Scientist: What is the target?

Colleague: It is GH18144, a Deinococcus protein, or possibly one domain of it. The binder is a nanobody, and the site is a largely helical surface mixing hydrophobic and charged side chains.

Scientist: Here is the target sequence: MTYQREKLWRVAADEPATPEGCATVLRIMRAHGRPMSLSLIVGRAAPMSARLVAACISDLIVMQEEVSINDAELFELERP

And the starting nanobody: EVQLVESGGGLVRAGGSLRLSCAASLRTSSSSILAMGWFRQDPGKEREFVAAIRWSDGSTSYPDSVKGRFTISKDNARNAVYLQMNNLKPEDTAVYYCAVLVIDFRRFSIKMYWGQGTQVTVSS

Predicted starting complex, target first:
């Protein structure tokens, strides 16, 4: 990860989740059917920014309990 | 990389109150907190969600079992969360775990870290 990517990522860490973004992430995960990395979700969610994807994943894990992180640091659906 | 320090548990009679505290230490500037929360676990049962707070705007979430009795709050400067537990019931007896969801910009990853737990016991 380059300095420029890291710096941009930090600046945008405050981007709030949206209901539409959360729904998009869930749709992607359901379509994939197996645990997914952050990078894979971000790639499939274009043109959503990586920051928005991360915010949505956070809400899905902590606020909505729809997603969990497994021992391999991959995201899984709680209700497939 | 992330350390959590929990405190505030103990023994209390039904109807009483306790306040739990949890502070997160981030070791690098490449990491940020996305959310913090509390979970609890009875022996022989699955871990149960209790409360969560979104770091960006302070929005909170609770299951019906604790809604109206428990309140989560945060202190951004201290990277800390608090759980005010009122009108405690014997069913609230459990080990309470603080959890933090952290994004690591260097690794491009999101990871959840867990505290070691604090015992809350509510006697009838």
């Amino acid at each position: 990860m380059t300095y420029q990517r890291e710096k941009l990522w930090r600046v945008a860490a405050d981007e709030p989740a949206t209901p539409e973004g959360c729904a998009t992430v869930l749709r992607i995960m359901r379509a994939h059917g197996r645990p997914m990395s952050l990078s894979l979700i971000v790639g499939r969610a274009a043109p959503m920014s990586a920051r928005l994807v991360a915010a949505c994943i956070s809400d899905l894990i902590v606020m909505q309990e729809e997603v969990s992180i497994n021992d391999a640091e991959l995201f899984e659906l709680e209700r497939p | 990389e992330v350390q959590l320090v929990e405190s505030g548990g103990g023994l209390v009679r039904a109807g009483g109150s306790l306040r739990l505290s949890c502070a997160a230490s981030l070791r690098t500037s490449s990491s940020s907190i996305l959310a913090m929360g509390w979970f609890r676990q009875d022996p022989g049962k699955e871990r149960e969600f209790v409360a969560a707070i979104r770091w960006s705007d302070g929005s909170t979430s609770y299951p019906d079992s604790v809604k109206g009795r428990f309140t989560i709050s945060k202190d951004n400067a201290r990277n800390a969360v608090y759980l005010q537990m009122n009108n405690l019931k014997p069913e609230d007896t459990a080990v309470y775990y603080c959890a933090v969801l952290v994004i690591d910009f260097r690794r491009f990853s999101i990871k959840m870290y867990w505290g070691q737990g604090t015992q809350v016991t509510v006697s009838s």

How should I read the results?

Colleague: All structures and changes in binding come from computation, not experiment. Numbering runs sequentially along each chain, with no antibody scheme. Mutations are always in the nanobody, and each trial is compared with the current lead, initially the starting design.

Scientist: What does Ile110Leu do in CDR3?

Colleague: It is predicted to be about neutral. Isoleucine touches the target's Leu38, Ala54 and Phe75, whereas leucine reaches Ile57 and Phe75. One hydrophobic fit seems to replace another, and the starting design stays.

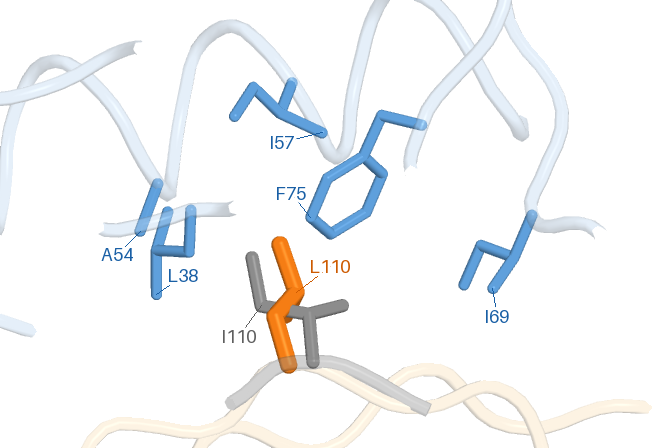
Ile110Leu near target Leu38, Ala54, Ile57 and Phe75, with the old side chain gray, the new orange and target residues blue. Each close-up shows one of several predicted models, with close polar atoms joined by dashes; the text goes by what most predictions agree on, which may be fewer bonds.

Scientist: What about Ser59Asp + Phe108Trp + Met112Trp?

Colleague: This set is predicted to stabilize the complex and becomes the current lead. In CDR3, Trp112 rests on the target's Ile61 and Val62, which methionine only grazed. Trp108 keeps the target's Trp9 and Ser39, trading Leu38 and Ala50 for Arg5 and Val42. CDR2 position 59 still just brushes the target's Met63. Larger rings may cover the hydrophobic surface better, but no mutation can be credited alone.

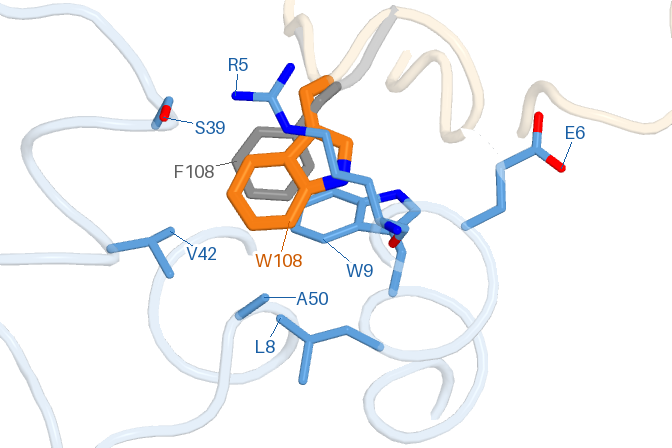
Phe108Trp with target Arg5, Trp9, Ser39, Val42 and Ala50.

Scientist: And Leu101Ile + Phe105Tyr, both in CDR3?

Colleague: The pair is computed to be highly unfavorable, with no reliable binding pose. In the current lead, Leu101 lies against the target's Ser58 and Phe105 against its Trp9. Earlier branching or the added hydroxyl might fit poorly.

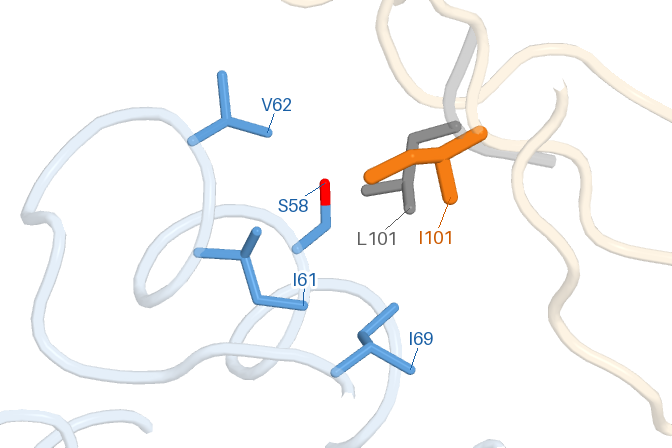
Leu101Ile laid onto the earlier pose, near target Ser58, Ile61 and Val62.

Scientist: How does Arg54Thr + Asp59Trp + Trp112Met fare?

Colleague: It is predicted to destabilize the complex greatly, leaving the pose uncertain. Threonine cannot replace the salt bridge from CDR2's Arg54 to the target's Asp59, and the ring covering the target's Ile61 and Val62 disappears. Either loss could matter, as could the added bulk at nanobody position 59.

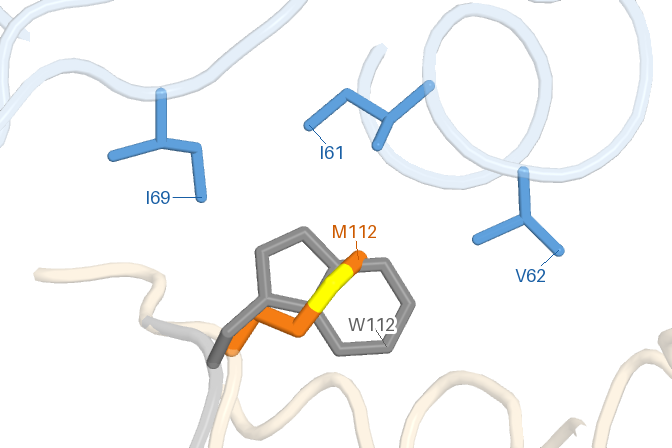
Trp112Met beside target Ile61, Val62 and Ile69.

Scientist: What happens with Ile103Met in CDR3?

Colleague: Little change is predicted, so it is not kept. Methionine retains the target's Trp9 and adds Leu38 and Ala54, but more contact need not mean more stability.

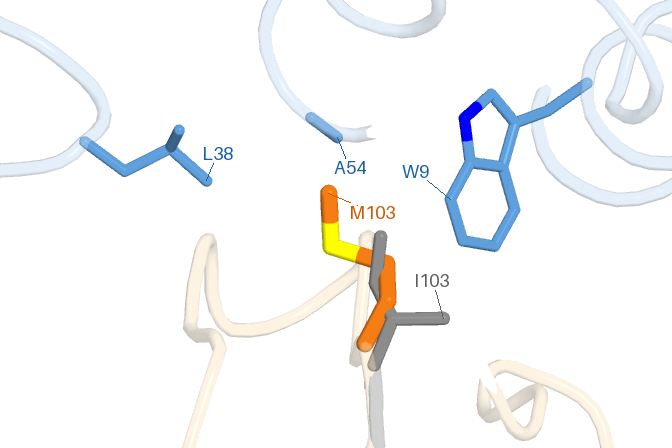
Ile103Met with target Trp9, Leu38 and Ala54.

Scientist: And Ile110Leu on the current lead?

Colleague: Here it is computed to be favorable and is carried forward. Leucine keeps the target's Ile57 and Phe75 while giving up Leu38 and Ala54. Nearby, the nanobody's Ile103 gains target Ala54 and Phe105 gains target Ala50, though Arg107 loses a salt bridge to target Glu73. Since this swap was neutral earlier, its value may depend on the surrounding loop.

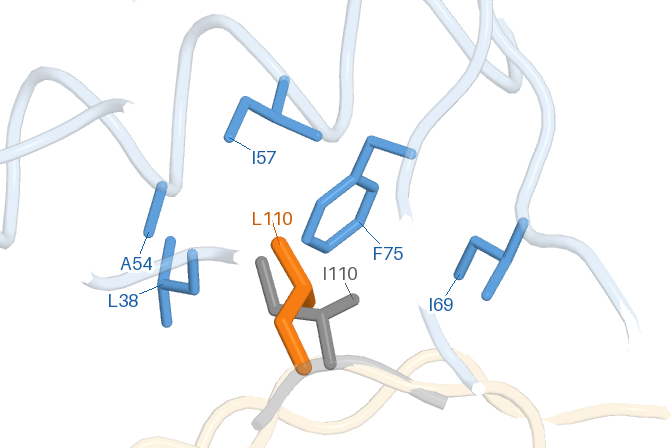
Ile110Leu among target Leu38, Ala54, Ile57 and Phe75.

Scientist: What of Phe105Lys + Leu110Phe + Lys111Arg?

Colleague: A large destabilization is predicted, and no dependable pose emerges. Lysine brings positive charge where Phe105 met the target's Trp9, Ala50, Arg51 and Ala54. Phenylalanine might crowd Leu110's niche, and arginine might alter Lys111's salt bridge to target Glu73. These effects cannot be separated.

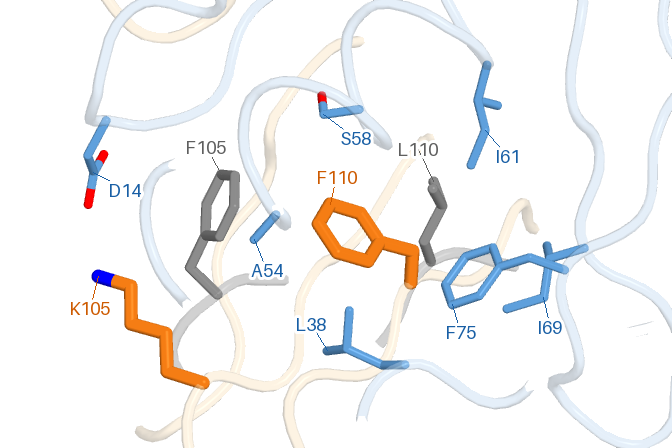
Leu110Phe and Phe105Lys, with target residues including Leu38, Ala54 and Phe75.

Scientist: What does Ser56Leu + Ser61Thr do in CDR2?

Colleague: Together they are predicted to stabilize the complex, giving a new current lead. Ser56 had no consistent partner, while leucine meets the target's Pro16. Thr61 stays against target Met63 but loses serine's hydrogen bond to the target's Val62 backbone. Added nonpolar contact may outweigh that loss, though neither mutation is tested alone.

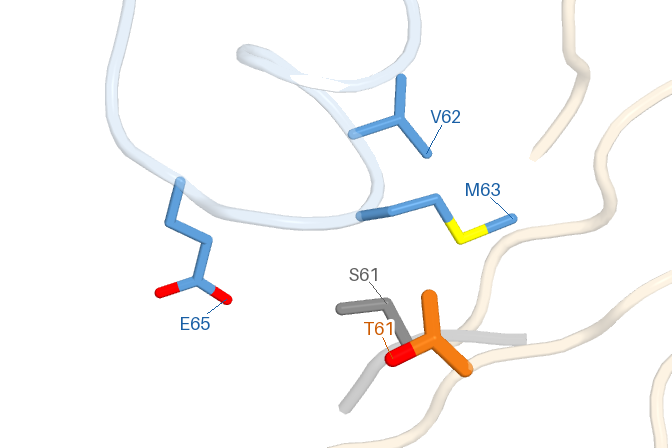
Ser61Thr beside target Val62, Met63 and Glu65.

Scientist: And Leu110Thr?

Colleague: It is computed to be strongly unfavorable, without a trustworthy pose. Leucine nestles among the target's Ala54, Ile57 and Phe75, and threonine is probably too short and polar for that patch.

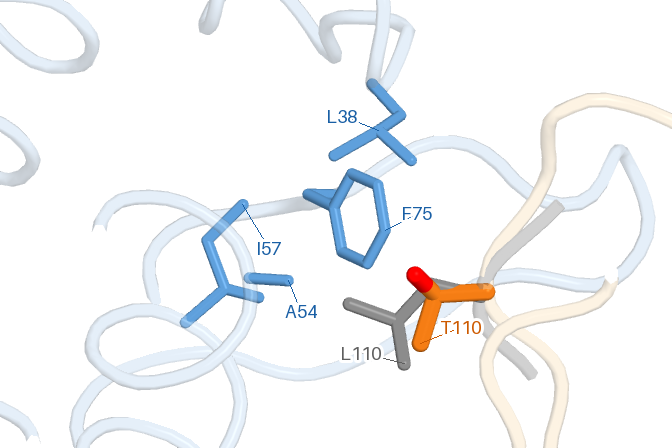
Leu110Thr laid onto the earlier pose, near target Ala54, Ile57 and Phe75.

Scientist: How about Arg54Trp + Ile103Pro?

Colleague: These are predicted to destabilize the complex severely, and the pose is unresolved. Tryptophan forfeits the salt bridge to target Asp59, while proline could distort CDR3 where Ile103 touched target Ala54.

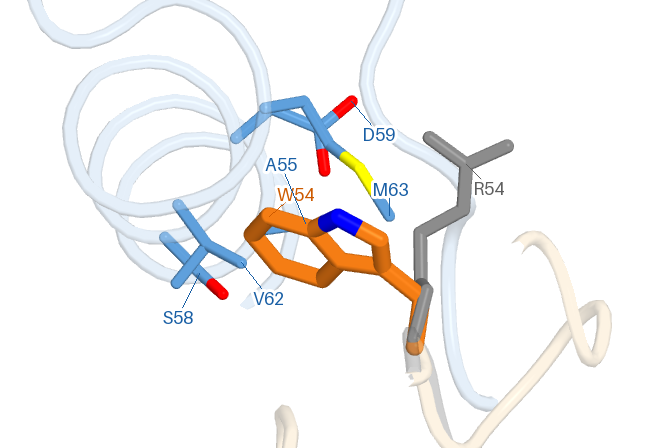
Arg54Trp laid onto the earlier pose, near target Ser58, Asp59 and Met63.

Scientist: What does Lys111His do?

Colleague: The computed effect is very unfavorable. Lysine lies along the target's Glu73 and forms a salt bridge with it, whereas histidine merely skims target Ile69. Being shorter and mostly uncharged, it probably cannot sustain that pairing.

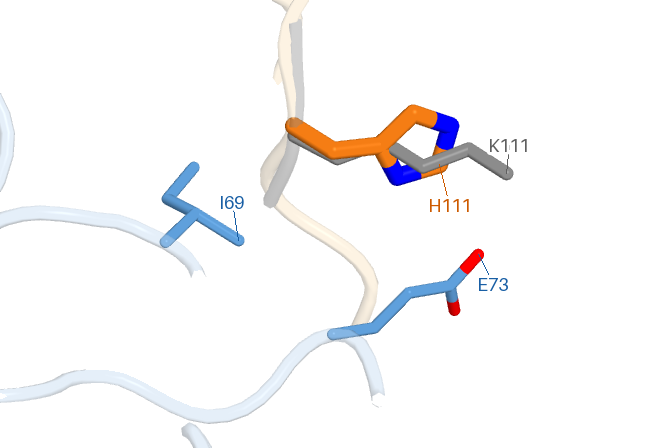
Lys111His with target Ile69 and Glu73.

Scientist: And Leu56Lys + Leu101Pro?

Colleague: The complex is predicted to be much less stable, with no clear pose. Both leucines made contacts, with the target's Pro16 and Ser58 respectively. Charge at the first position or a constrained backbone at the second could be responsible.

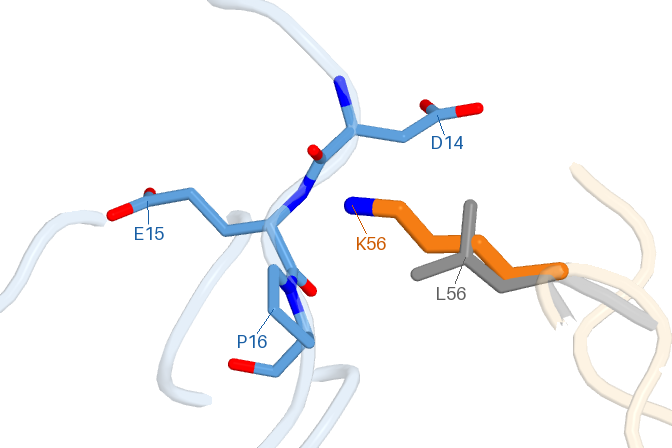
Leu56Lys laid onto the earlier pose, beside target Asp14, Glu15 and Pro16.

Scientist: What about Leu101Thr + Phe105Glu + Trp108His?

Colleague: They are computed to be highly unfavorable, and the pose shifts. Thr101 gains a hydrogen bond to target Ser58, and Glu105 a salt bridge to target Arg51. But His108 only grazes target Leu38, where tryptophan also covered Ser39, Val42 and Ala50. The new polar bonds apparently cannot repay the lost packing.

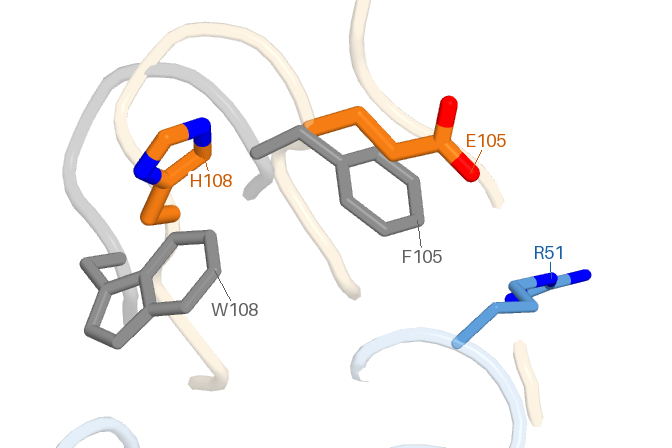
Trp108His and Phe105Glu near target Arg51, with the old binder laid onto the new pose.

Scientist: How does Phe105Val fare?

Colleague: It is predicted to leave stability about the same and is not adopted. Valine gives up the target's Arg51 for contact and a backbone hydrogen bond with Trp9, suggesting that a ring is dispensable here.

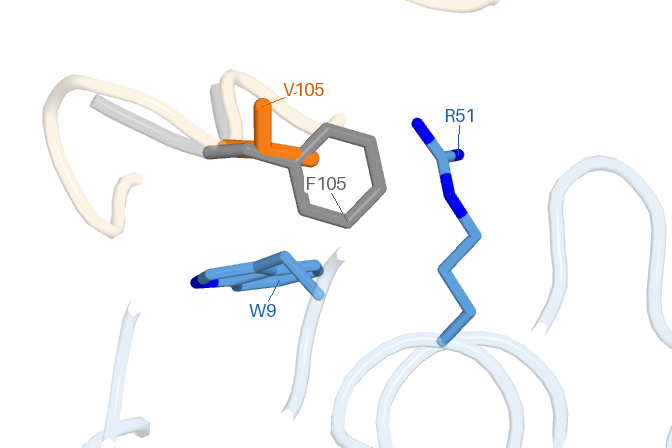
Phe105Val with target Trp9 and Arg51.

Scientist: And Ser109Asn in CDR3?

Colleague: That is computed to be essentially neutral, so serine stays. Both side chains only brush the target's Leu38, and serine also Glu73, so there seems little to gain or lose.

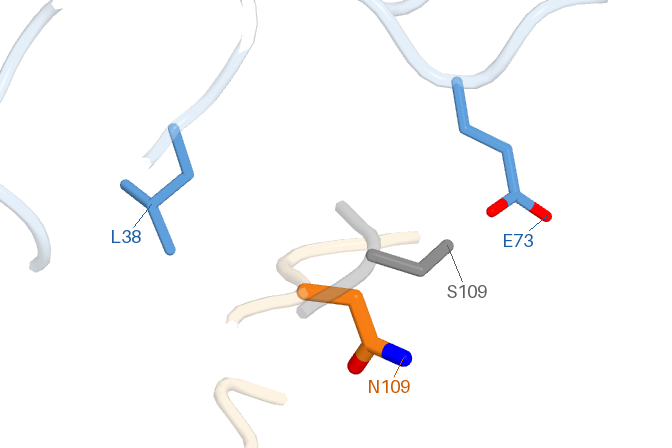
Ser109Asn near target Leu38 and Glu73.

Scientist: What happens with Leu34Val + Leu101Tyr + Leu110Lys?

Colleague: They are predicted to destabilize the complex sharply, and no convincing pose is found. CDR1's Leu34 touched the target's Ala54 and Ser58, which valine may not reach. Tyrosine could crowd that same Ser58, and lysine would put charge against target Ile57 and Phe75.

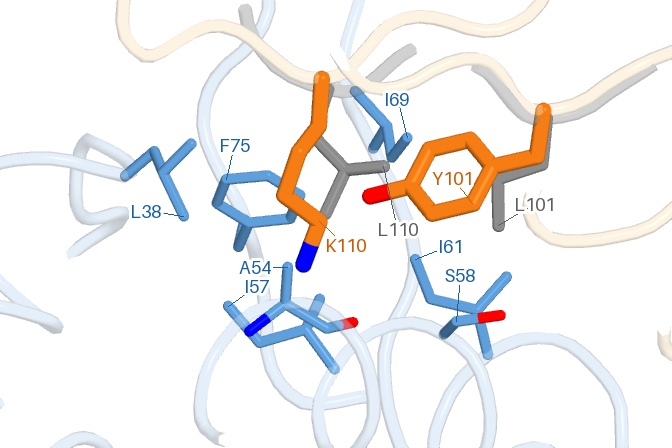
Leu110Lys and Leu101Tyr laid onto the earlier pose, near target Ile57, Ser58 and Phe75.

Scientist: What does Phe105Leu do?

Colleague: It is computed to be favorable, and this becomes the current lead. Leucine keeps the target's Arg51 and adds Ala50, which the nanobody's Trp108 releases, while Leu110 gains target Leu38. Leucine may fit this spot better than a rigid ring or the shorter valine.

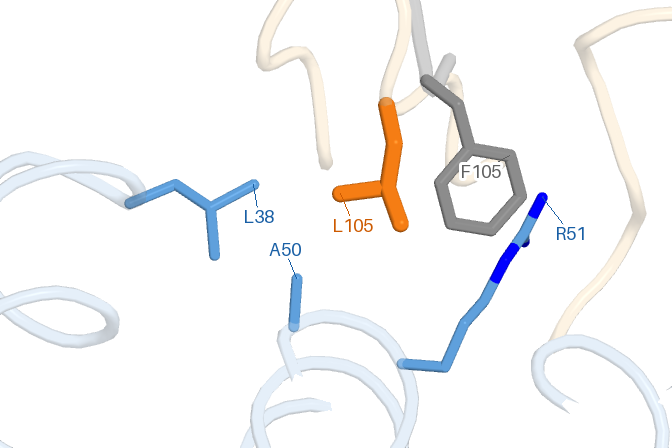
Phe105Leu with target Leu38, Ala50 and Arg51.

Scientist: And Arg54Lys + Asp59Val + Leu101Ser?

Colleague: A major destabilization is predicted, with the pose left in doubt. Lysine keeps the charge but may not reproduce arginine's bridge to target Asp59. The nanobody's own Asp59 lay against target Met63, and Leu101 against target Ser58, so any of the three could contribute.

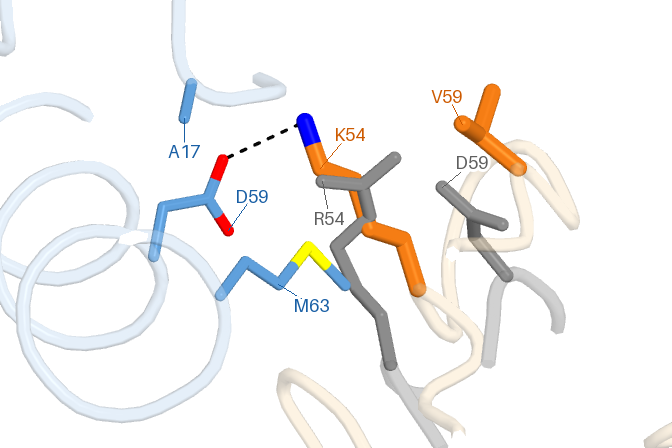
Arg54Lys and Asp59Val near target Ala17, Asp59 and Met63.

Scientist: Which design is best overall?

Colleague: The one carrying Ser56Leu + Ser59Asp + Ser61Thr + Phe105Leu + Phe108Trp + Ile110Leu + Met112Trp. It is predicted to form a far more stable complex than the start, with a confidently modelled interface.

Its sequence is: EVQLVESGGGLVRAGGSLRLSCAASLRTSSSSILAMGWFRQDPGKEREFVAAIRWLDGDTTYPDSVKGRFTISKDNARNAVYLQMNNLKPEDTAVYYCAVLVIDLRRWSLKWYWGQGTQVTVSS

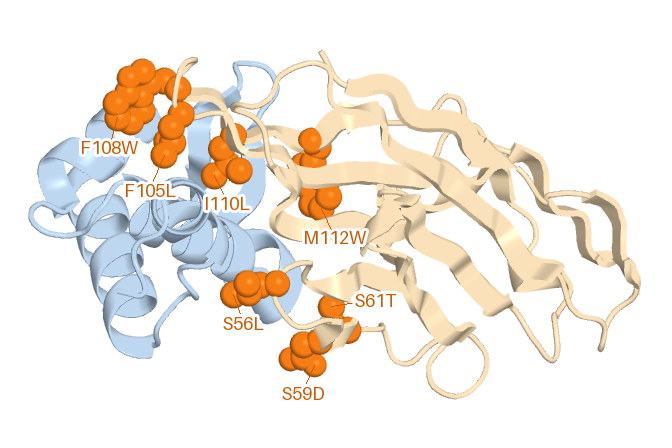
The final complex, with the target pale blue, the nanobody pale orange and side chains that differ from the start as orange spheres.

Scientist: So what does this target want from a binder?

Colleague: The predictions favor hydrophobic coverage supported by salt bridges. In CDR3, they favor Leu110 on the target's Leu38, Ala54, Ile57 and Phe75, and Leu105 on its Ala50 and Arg51. Trp108 covers target Leu38, Ser39 and Val42, Trp112 covers target Ile61 and Val62, and CDR2's Leu56 reaches target Pro16, though these three arrived alongside other mutations.

Lys111 should keep its pairing with target Glu73. Arg54, facing target Asp59, and Leu101, on target Ser58, also look worth keeping, although they were only replaced in combinations. Nanobody positions 103 and 109 tolerate conservative swaps. The predictions argue against a small polar residue at 110, losing the charge at 111 and, less certainly, putting proline in CDR3 or trading its hydrophobic packing for polar bonds.